# Fitting a nanobody to ribosomal protein bS16

The target is small ribosomal subunit protein bS16 from Moorella thermoacetica: MATKIRLKRMGAKKAPFYRLVVADSRSPRDGRVVEEIGYYNPVKQPVEIKVDEEKALHWLTTGAQPSETVRALLKKAGVWQKYIAAREAK

The starting nanobody is: EVQLVESGGGLVQAGGSLRLSCAASGFTSDIYREGWYRQAPGKQRVVVASILLGEFPSYANSVKGRFTISRDNAKNTVYLQMNSLKPEDTAVYYCARTDLADDDEVISWGQGTQVTVSS

Backbone model:
Amino acid sequence: MATKIRLKRMGAKKAPFYRLVVADSRSPRDGRVVEEIGYYNPVKQPVEIKVDEEKALHWLTTGAQPSETVRALLKKAGVWQKYIAAREAK
Amino acid sequence: EVQLVESGGGLVQAGGSLRLSCAASGFTSDIYREGWYRQAPGKQRVVVASILLGEFPSYANSVKGRFTISRDNAKNTVYLQMNSLKPEDTAVYYCARTDLADDDEVISWGQGTQVTVSS
């Protein structure tokens, strides 16, 4: 059973807001979310990225597959680098 | 609302280089994935390169090592540097933007620029 981390789009047409969510890869895109681990608000100035680092690292280290966009956001937030460092220390 | 305008296409001999530009007008932000697509005659339009959040490029296998996508935030312009061109690269090249949460849905297309690579 594969788990993925993806964006879930929220908000209005011209005021998008994104949640970073963990979901089973077999679930429909609009299906059940296992856990929310952060959000991205691109219309805020400056842009707002929030990632619950402990939750994100937990899911990444247990094998959840982030989408390309989630991986990019984790890199901007510094969390991806911490995940890579933790993985290499083990 | 957002208009994308490609430029830089043309005729070039095999082994040559071209730099495509895609200038965006209107509302601009980093809420998009920006990319270059191409459509050869009689073929489907396919992704060639994309850049995510202005920082993270991705490339089709057929162009890796030859093409480079980049973004100039000050000019709100995305570039595609195409080196070592082959006749197989002949196509109409389109720039596009997609929503961050839906990698398959293009929300804006440019009108396209022709690239022709002669052997």

The site on the target spans a helical surface (E68, T69, A72, L73, K75, K76), strand residues (L7, R9, P16, Y18, Y40) and loops (K14, R29, P42, V43, V47). The nanobody meets it with three loops, CDR1, CDR2 and CDR3. Numbering is sequential along each chain and follows no antibody scheme.

All structures and effects described here come from computation, not from experiment. Each round mutates the running best, which is replaced only when a variant is predicted to improve on it.

## CDR1 and the target's Y40 and E68

Round 1 changes D to V at position 30 in CDR1, and the mutation is predicted to be tolerated. The hydrogen bond to target Y40 comes from the backbone, so it survives the swap. Valine adds a contact with target V47, and new hydrogen bonds appear elsewhere, but with no net benefit the starting design stays.

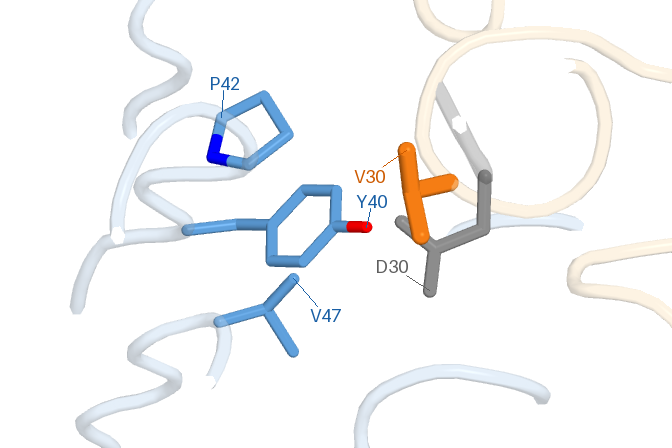
D to V at position 30 beside target Y40, P42 and V47, with the old side chain gray, the new one orange and target residues blue. Dashes in these pictures mark polar contacts in a single prediction; the text counts only contacts that most of the models share.

Round 2 combines D to V at position 30, I to V at position 31 and R to K at position 33, which together are predicted to boost binding. Binder V30 rests against target P42, and V31 reaches target P16 as well as P42. Binder K33 keeps the salt bridge to target E68, though arginine's hydrogen bond to target T69 is lost. Small nonpolar side chains plausibly suit the proline rings, but no single mutation can take the credit. All three are carried forward.

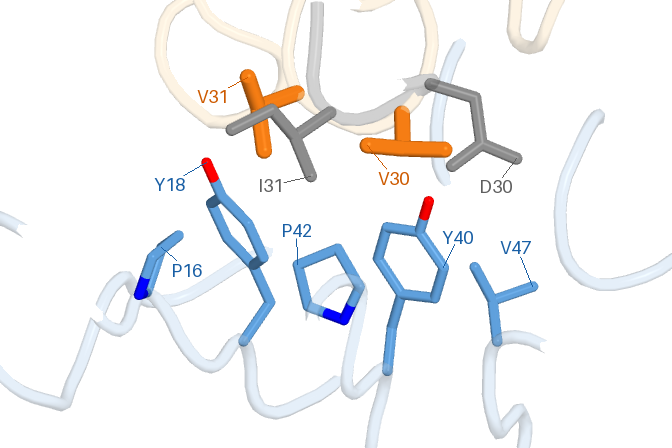
D to V at position 30 and I to V at position 31, near target P16, Y40 and P42.

Round 3 tries V to D at position 30 with K to E at position 33. The variant is expected to be a weaker binder. Binder D30 keeps the backbone bond to target Y40, but E33 loses the salt bridge to target E68, whose negative charge it now shares.

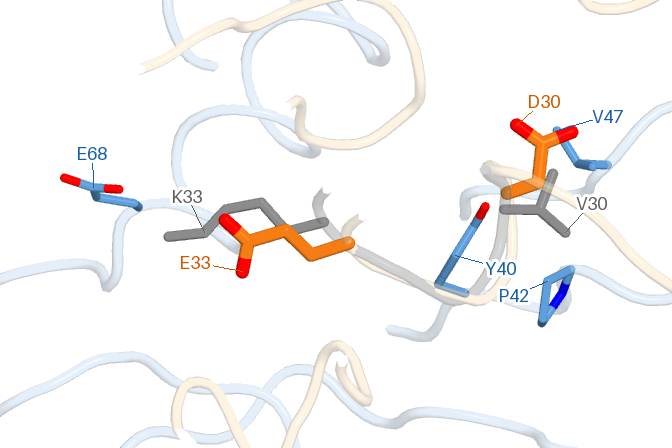
V to D at position 30 and K to E at position 33, with target Y40, P42, V47 and E68.

Round 4 makes V to D at position 30 alone, and predicted binding is essentially unchanged. The side chain trades target P42 for V47 while the backbone bond holds. This points to the charge reversal at position 33 as the problem in round 3. The running best keeps V30.

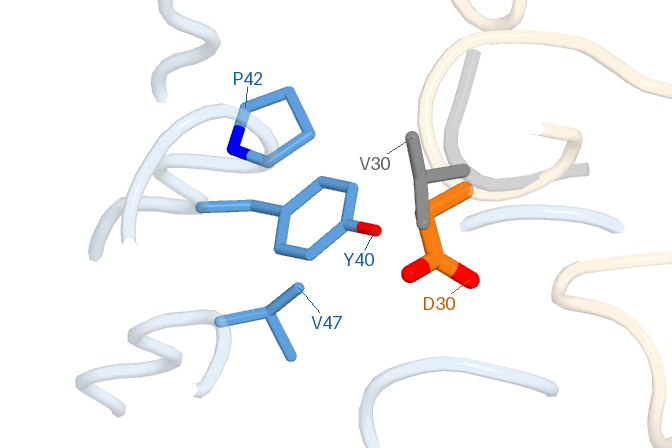
V to D at position 30, with target Y40, P42 and V47.

## CDR3, the target's strands and the rim of the site

In round 5, A to K at position 101 and D to Y at position 103 are predicted to be severely damaging. In the running best, binder A101 nestles against target L7 and Y18, and D103 hydrogen-bonds to target T69. The variant cannot be placed reliably on the target. A long, positive lysine may fit poorly where a methyl group sat, although either mutation could be responsible.

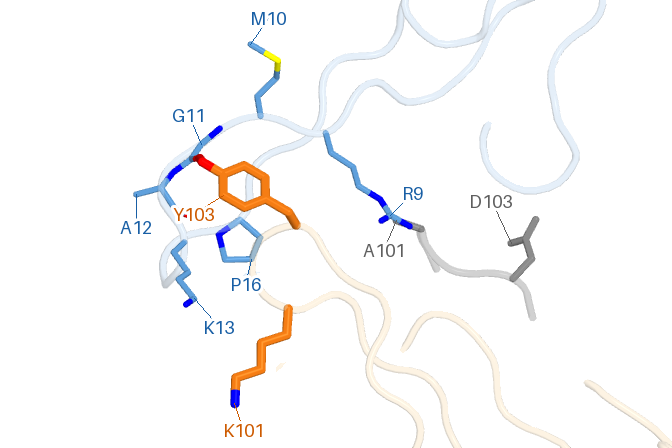
A to K at position 101 and D to Y at position 103 near target R9, K13 and P16, with the old binder laid onto the new pose.

Round 6 pairs V to F at position 30 with S to N at position 58, and the pair is predicted to be tolerated. Binder F30 spreads over target P16, P42 and V43 but lacks the backbone bond to Y40. In CDR2, N58 hydrogen-bonds to target E68, which serine only grazed. Gains and losses may cancel, and neither mutation is kept.

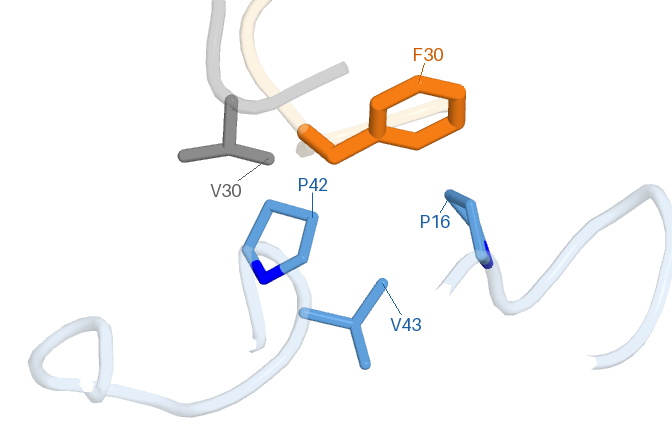
V to F at position 30 near target P16, P42 and V43, with the old binder superimposed on the new pose.

Round 7 introduces F to L at position 56, D to Y at position 99 and A to Q at position 101, a set predicted to diminish binding sharply. No trustworthy bound arrangement emerges. Beforehand, binder F56 lies on target A72, K75 and K76, while D99 forms a salt bridge with target R9 and a hydrogen bond with Y18. Shrinking the first, neutralizing the second and enlarging A101 could each contribute.

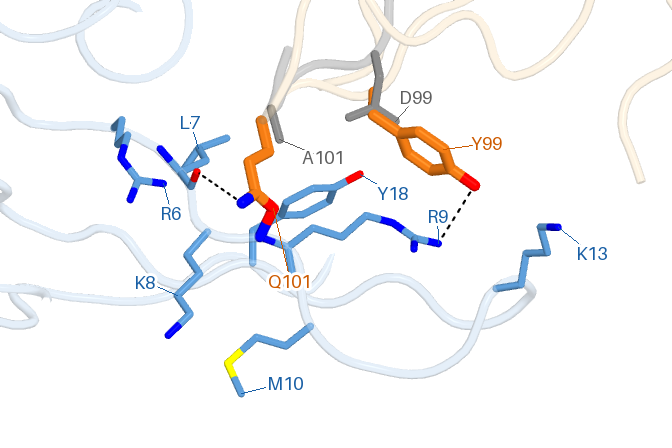
D to Y at position 99 and A to Q at position 101, near target L7, R9 and Y18.

Round 8 shortens E to D at position 105 in CDR3, which is predicted to be neutral. Neither acid makes a lasting contact with the target, which probably explains the indifference despite some altered packing elsewhere. The running best retains E105.

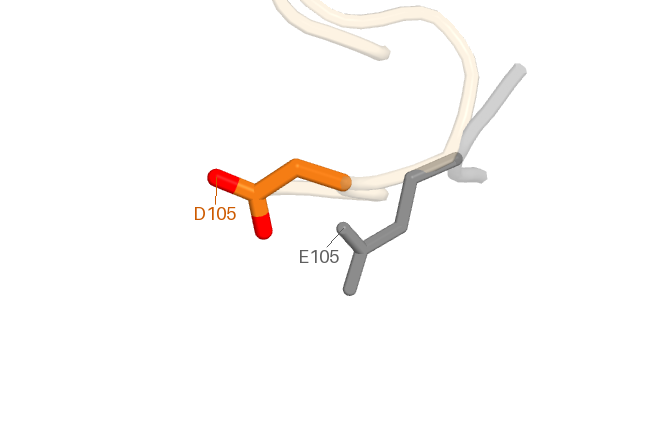
E to D at position 105, with no target residue near enough to draw.

Round 9 brings S to W at position 29 and P to T at position 57, and the combination is predicted to be advantageous. Where serine had no stable partner, binder W29 lies against target K14, P16 and V43, and binder V31 also gains target Y18. Position 57 has no steady contact before or after. The broad tryptophan ring is the more visible explanation, but removing a proline could also relax CDR2. Both mutations join the running best.

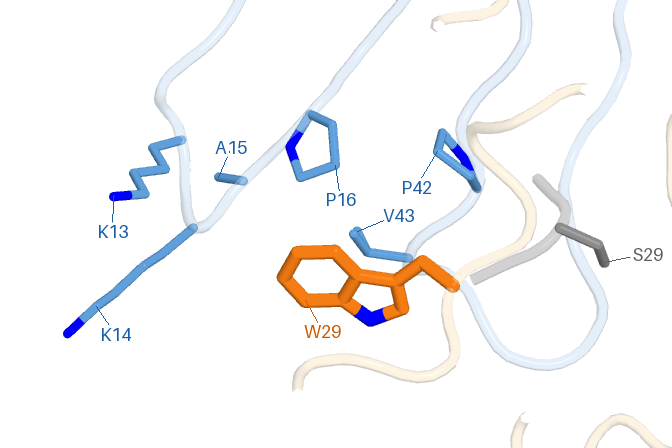
S to W at position 29 near target K14, P16 and V43, with the old binder laid onto the new pose.

## CDR2 and the contacts along the target's helix

Round 10 changes L to A at position 53, E to N at position 55 and D to M at position 99. Together they are predicted to diminish binding. Two salt bridges disappear, from binder E55 to target K76 and from binder D99 to target R9. Alanine also gives up leucine's hold on target A72 and L73, touching Y40 and P42 as the nanobody shifts. The new contacts apparently cannot repay these losses.

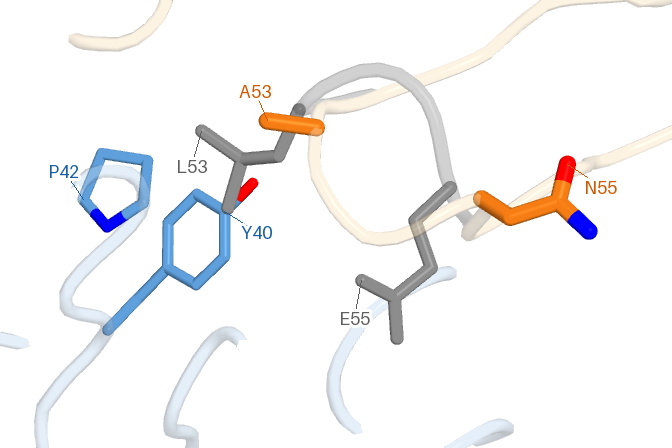
L to A at position 53 and E to N at position 55 near target Y40 and P42, with the old binder overlaid on the new pose.

With F to W at position 56 and L to F at position 100, round 11 is expected to give a much weaker binder. Binder L100 normally sits among target Y18, Y40 and T69, spanning strands and helix, while F56 covers the helix. The variant has no dependable pose, so crowding by the larger rings is only a possible cause.

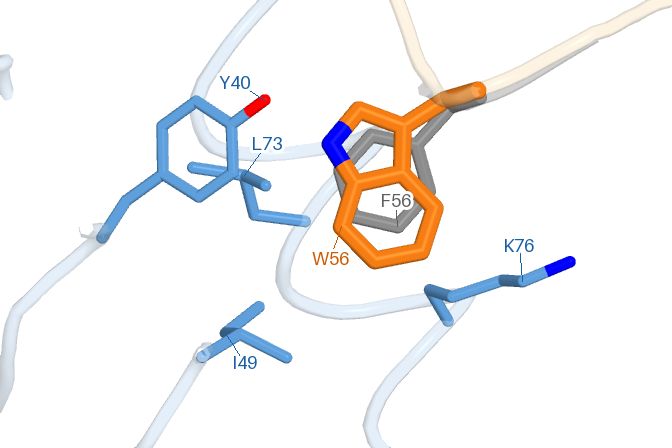
F to W at position 56 near target Y40, I49, L73 and K76, with the old binder laid onto the new pose.

Round 12 applies W to S at position 29, V to D at position 30 and K to E at position 33, and is predicted to be damaging. Serine forfeits tryptophan's contacts with target K14, P16 and V43, and the salt bridge to target E68 breaks again. Since binder D30 was tolerated earlier, these two losses are the likelier causes.

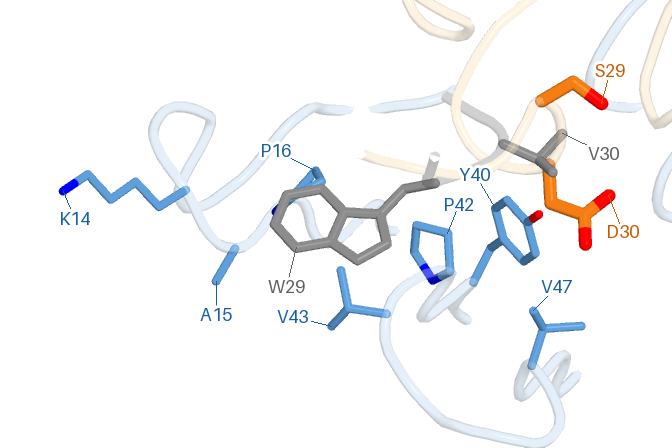
W to S at position 29 and V to D at position 30, near target K14, P16, Y40 and V43.

Round 13 tests L to W at position 53 with E to D at position 55. A weaker binder is expected. Binder W53 touches target Y40, T69, A72 and L73 and hydrogen-bonds to Y40, while D55 still pairs with target K76. These local contacts do not explain the decline. It may arise elsewhere, as binder V31, L52 and A101 lose target Y18, E68 and L7, respectively.

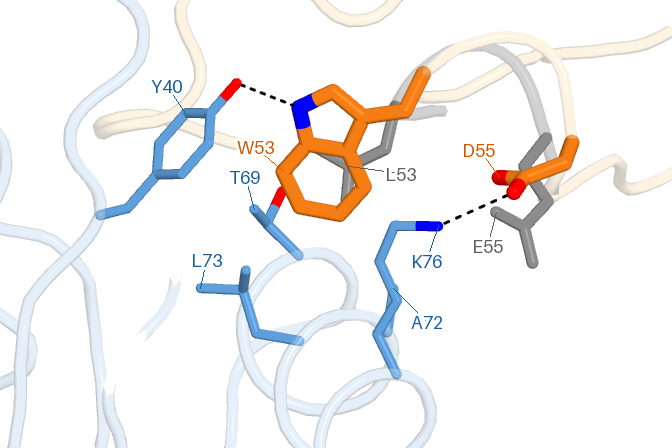
L to W at position 53 and E to D at position 55, with target Y40, T69, A72, L73 and K76.

Round 14 makes one mutation, E to W at position 55, which is predicted to diminish binding. Tryptophan leans on target K76 but cannot form glutamate's salt bridge, and binder F56 loses its own contact with that lysine. Complementary charge seems more useful here than added surface.

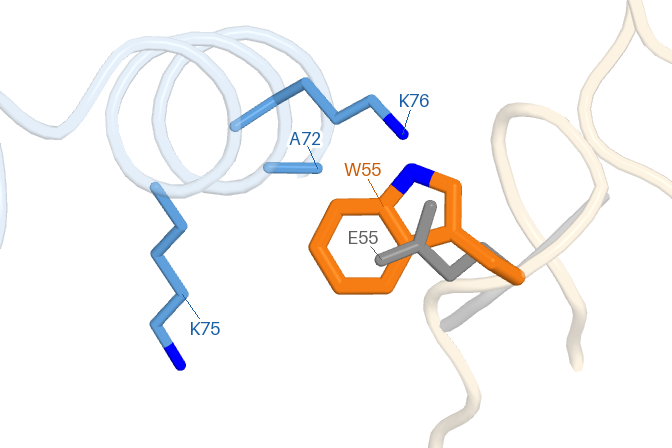
E to W at position 55, with target A72, K75 and K76.

## The base of CDR3 and contacts across the loops

Round 15 changes I to T at position 107, and this is predicted to boost binding. Neither side chain steadily engages the target, so direct contacts do not explain the gain. Binder D99 now also presses against target Y18, which suggests an indirect effect on how CDR3 sits. T107 is carried forward.

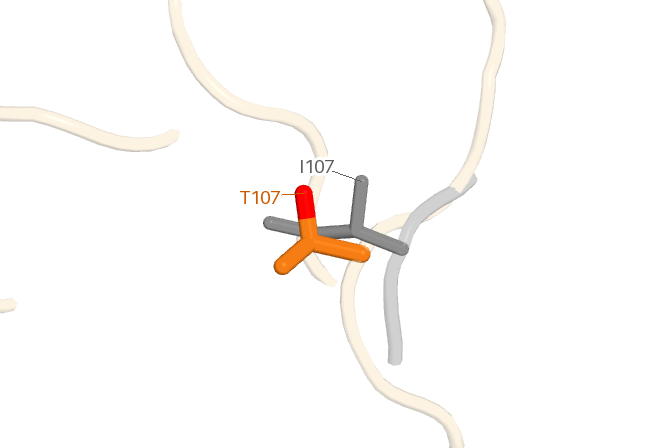
I to T at position 107, with no target residue near enough to draw.

In round 16, V to D at position 30 and A to S at position 101 are predicted to be highly damaging. Binder D30 abandons valine's contacts with target Y40, P42 and V47 for a salt bridge with R9. Binder S101 keeps target L7 but loses R9 and Y18. A hydroxyl may be unwelcome in this snug spot, although aspartate also behaves differently than in earlier rounds, so serine cannot be blamed alone.

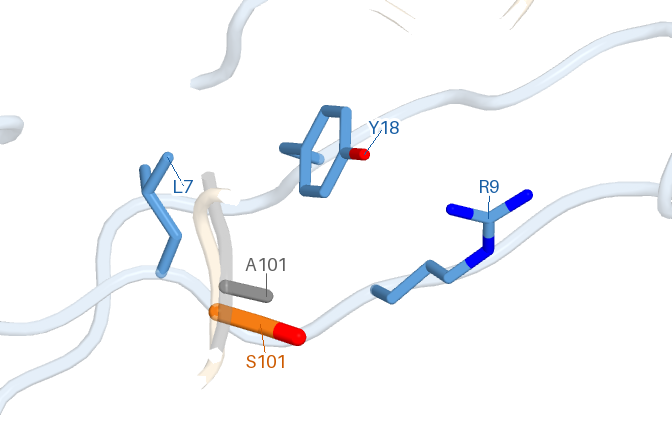
A to S at position 101, with target L7, R9 and Y18.

Round 17 combines V to G at position 30 with E to D at position 105, and the result is expected to be a weaker binder. Glycine preserves the backbone bond to target Y40 but has no side chain to meet P42 and V47. Binder D105 remains unengaged and was neutral in round 8, so lost packing or added flexibility at position 30 is the likelier cause.

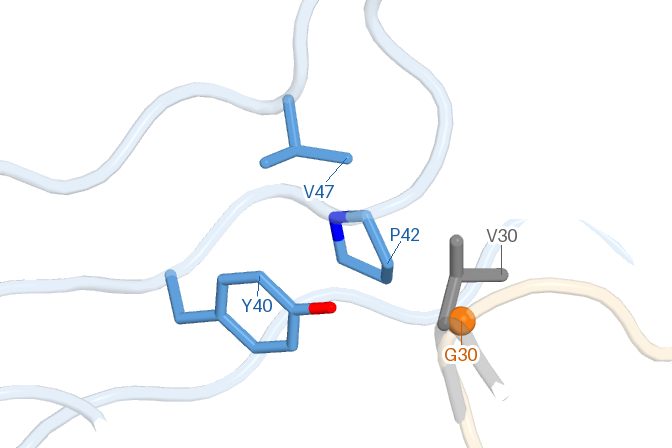
V to G at position 30, with target Y40, P42 and V47.

Round 18 makes K to E at position 33, E to I at position 55 and E to D at position 105, which are predicted to diminish binding greatly. The variant finds no reliable placement. The first two mutations remove the charge partners of target E68 and K76, and losing both probably loosens the grip on the helix.

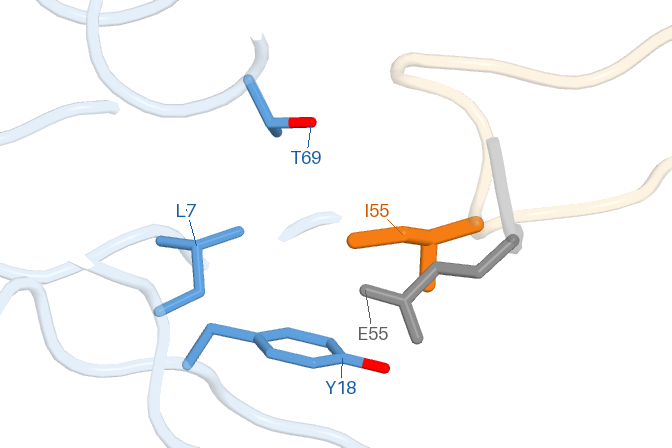
E to I at position 55 near target L7, Y18 and T69, with the old binder superimposed on the new pose.

## The whole interface

The overall best is the design from round 15: EVQLVESGGGLVQAGGSLRLSCAASGFTWVVYKEGWYRQAPGKQRVVVASILLGEFTSYANSVKGRFTISRDNAKNTVYLQMNSLKPEDTAVYYCARTDLADDDEVTSWGQGTQVTVSS

It carries W29, V30, V31, K33, T57 and T107 and is expected to be a much stronger binder than the start, although its modelled interface is only moderately certain.

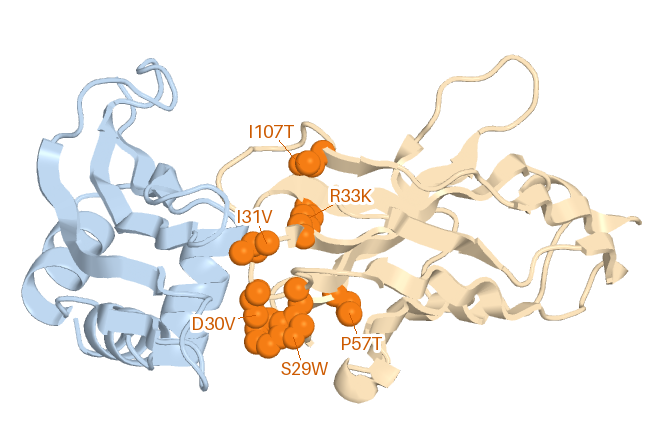
The final complex, with the target pale blue, the binder pale orange and side chains that differ from the start as orange spheres.

The predictions favor a binder that surrounds nonpolar packing with matched charges. Binder K33 pairs with target E68, E55 with target K76, D99 with target R9, and D102, which was never varied, with target R29. Binder L52, L53 and F56 supply hydrophobic cover for the helix, while L100 and a small A101 fit against the strands around target Y18.

In CDR1, the predictions favor a compact nonpolar residue at position 31 near target P16 and P42. Position 30 accepts valine, phenylalanine or, in some settings, aspartate, but glycine looks unfavorable. W29 with T57, and separately T107, are predicted to help, though none holds a steady target contact in the final model.

The clearest things to avoid are a negative charge at position 33 and trading the acid at position 55 for bulk. Evidence from combined mutations also argues against removing the acid at position 99, placing larger or polar residues at 101, and putting bigger aromatic side chains at 53, 56 or 100.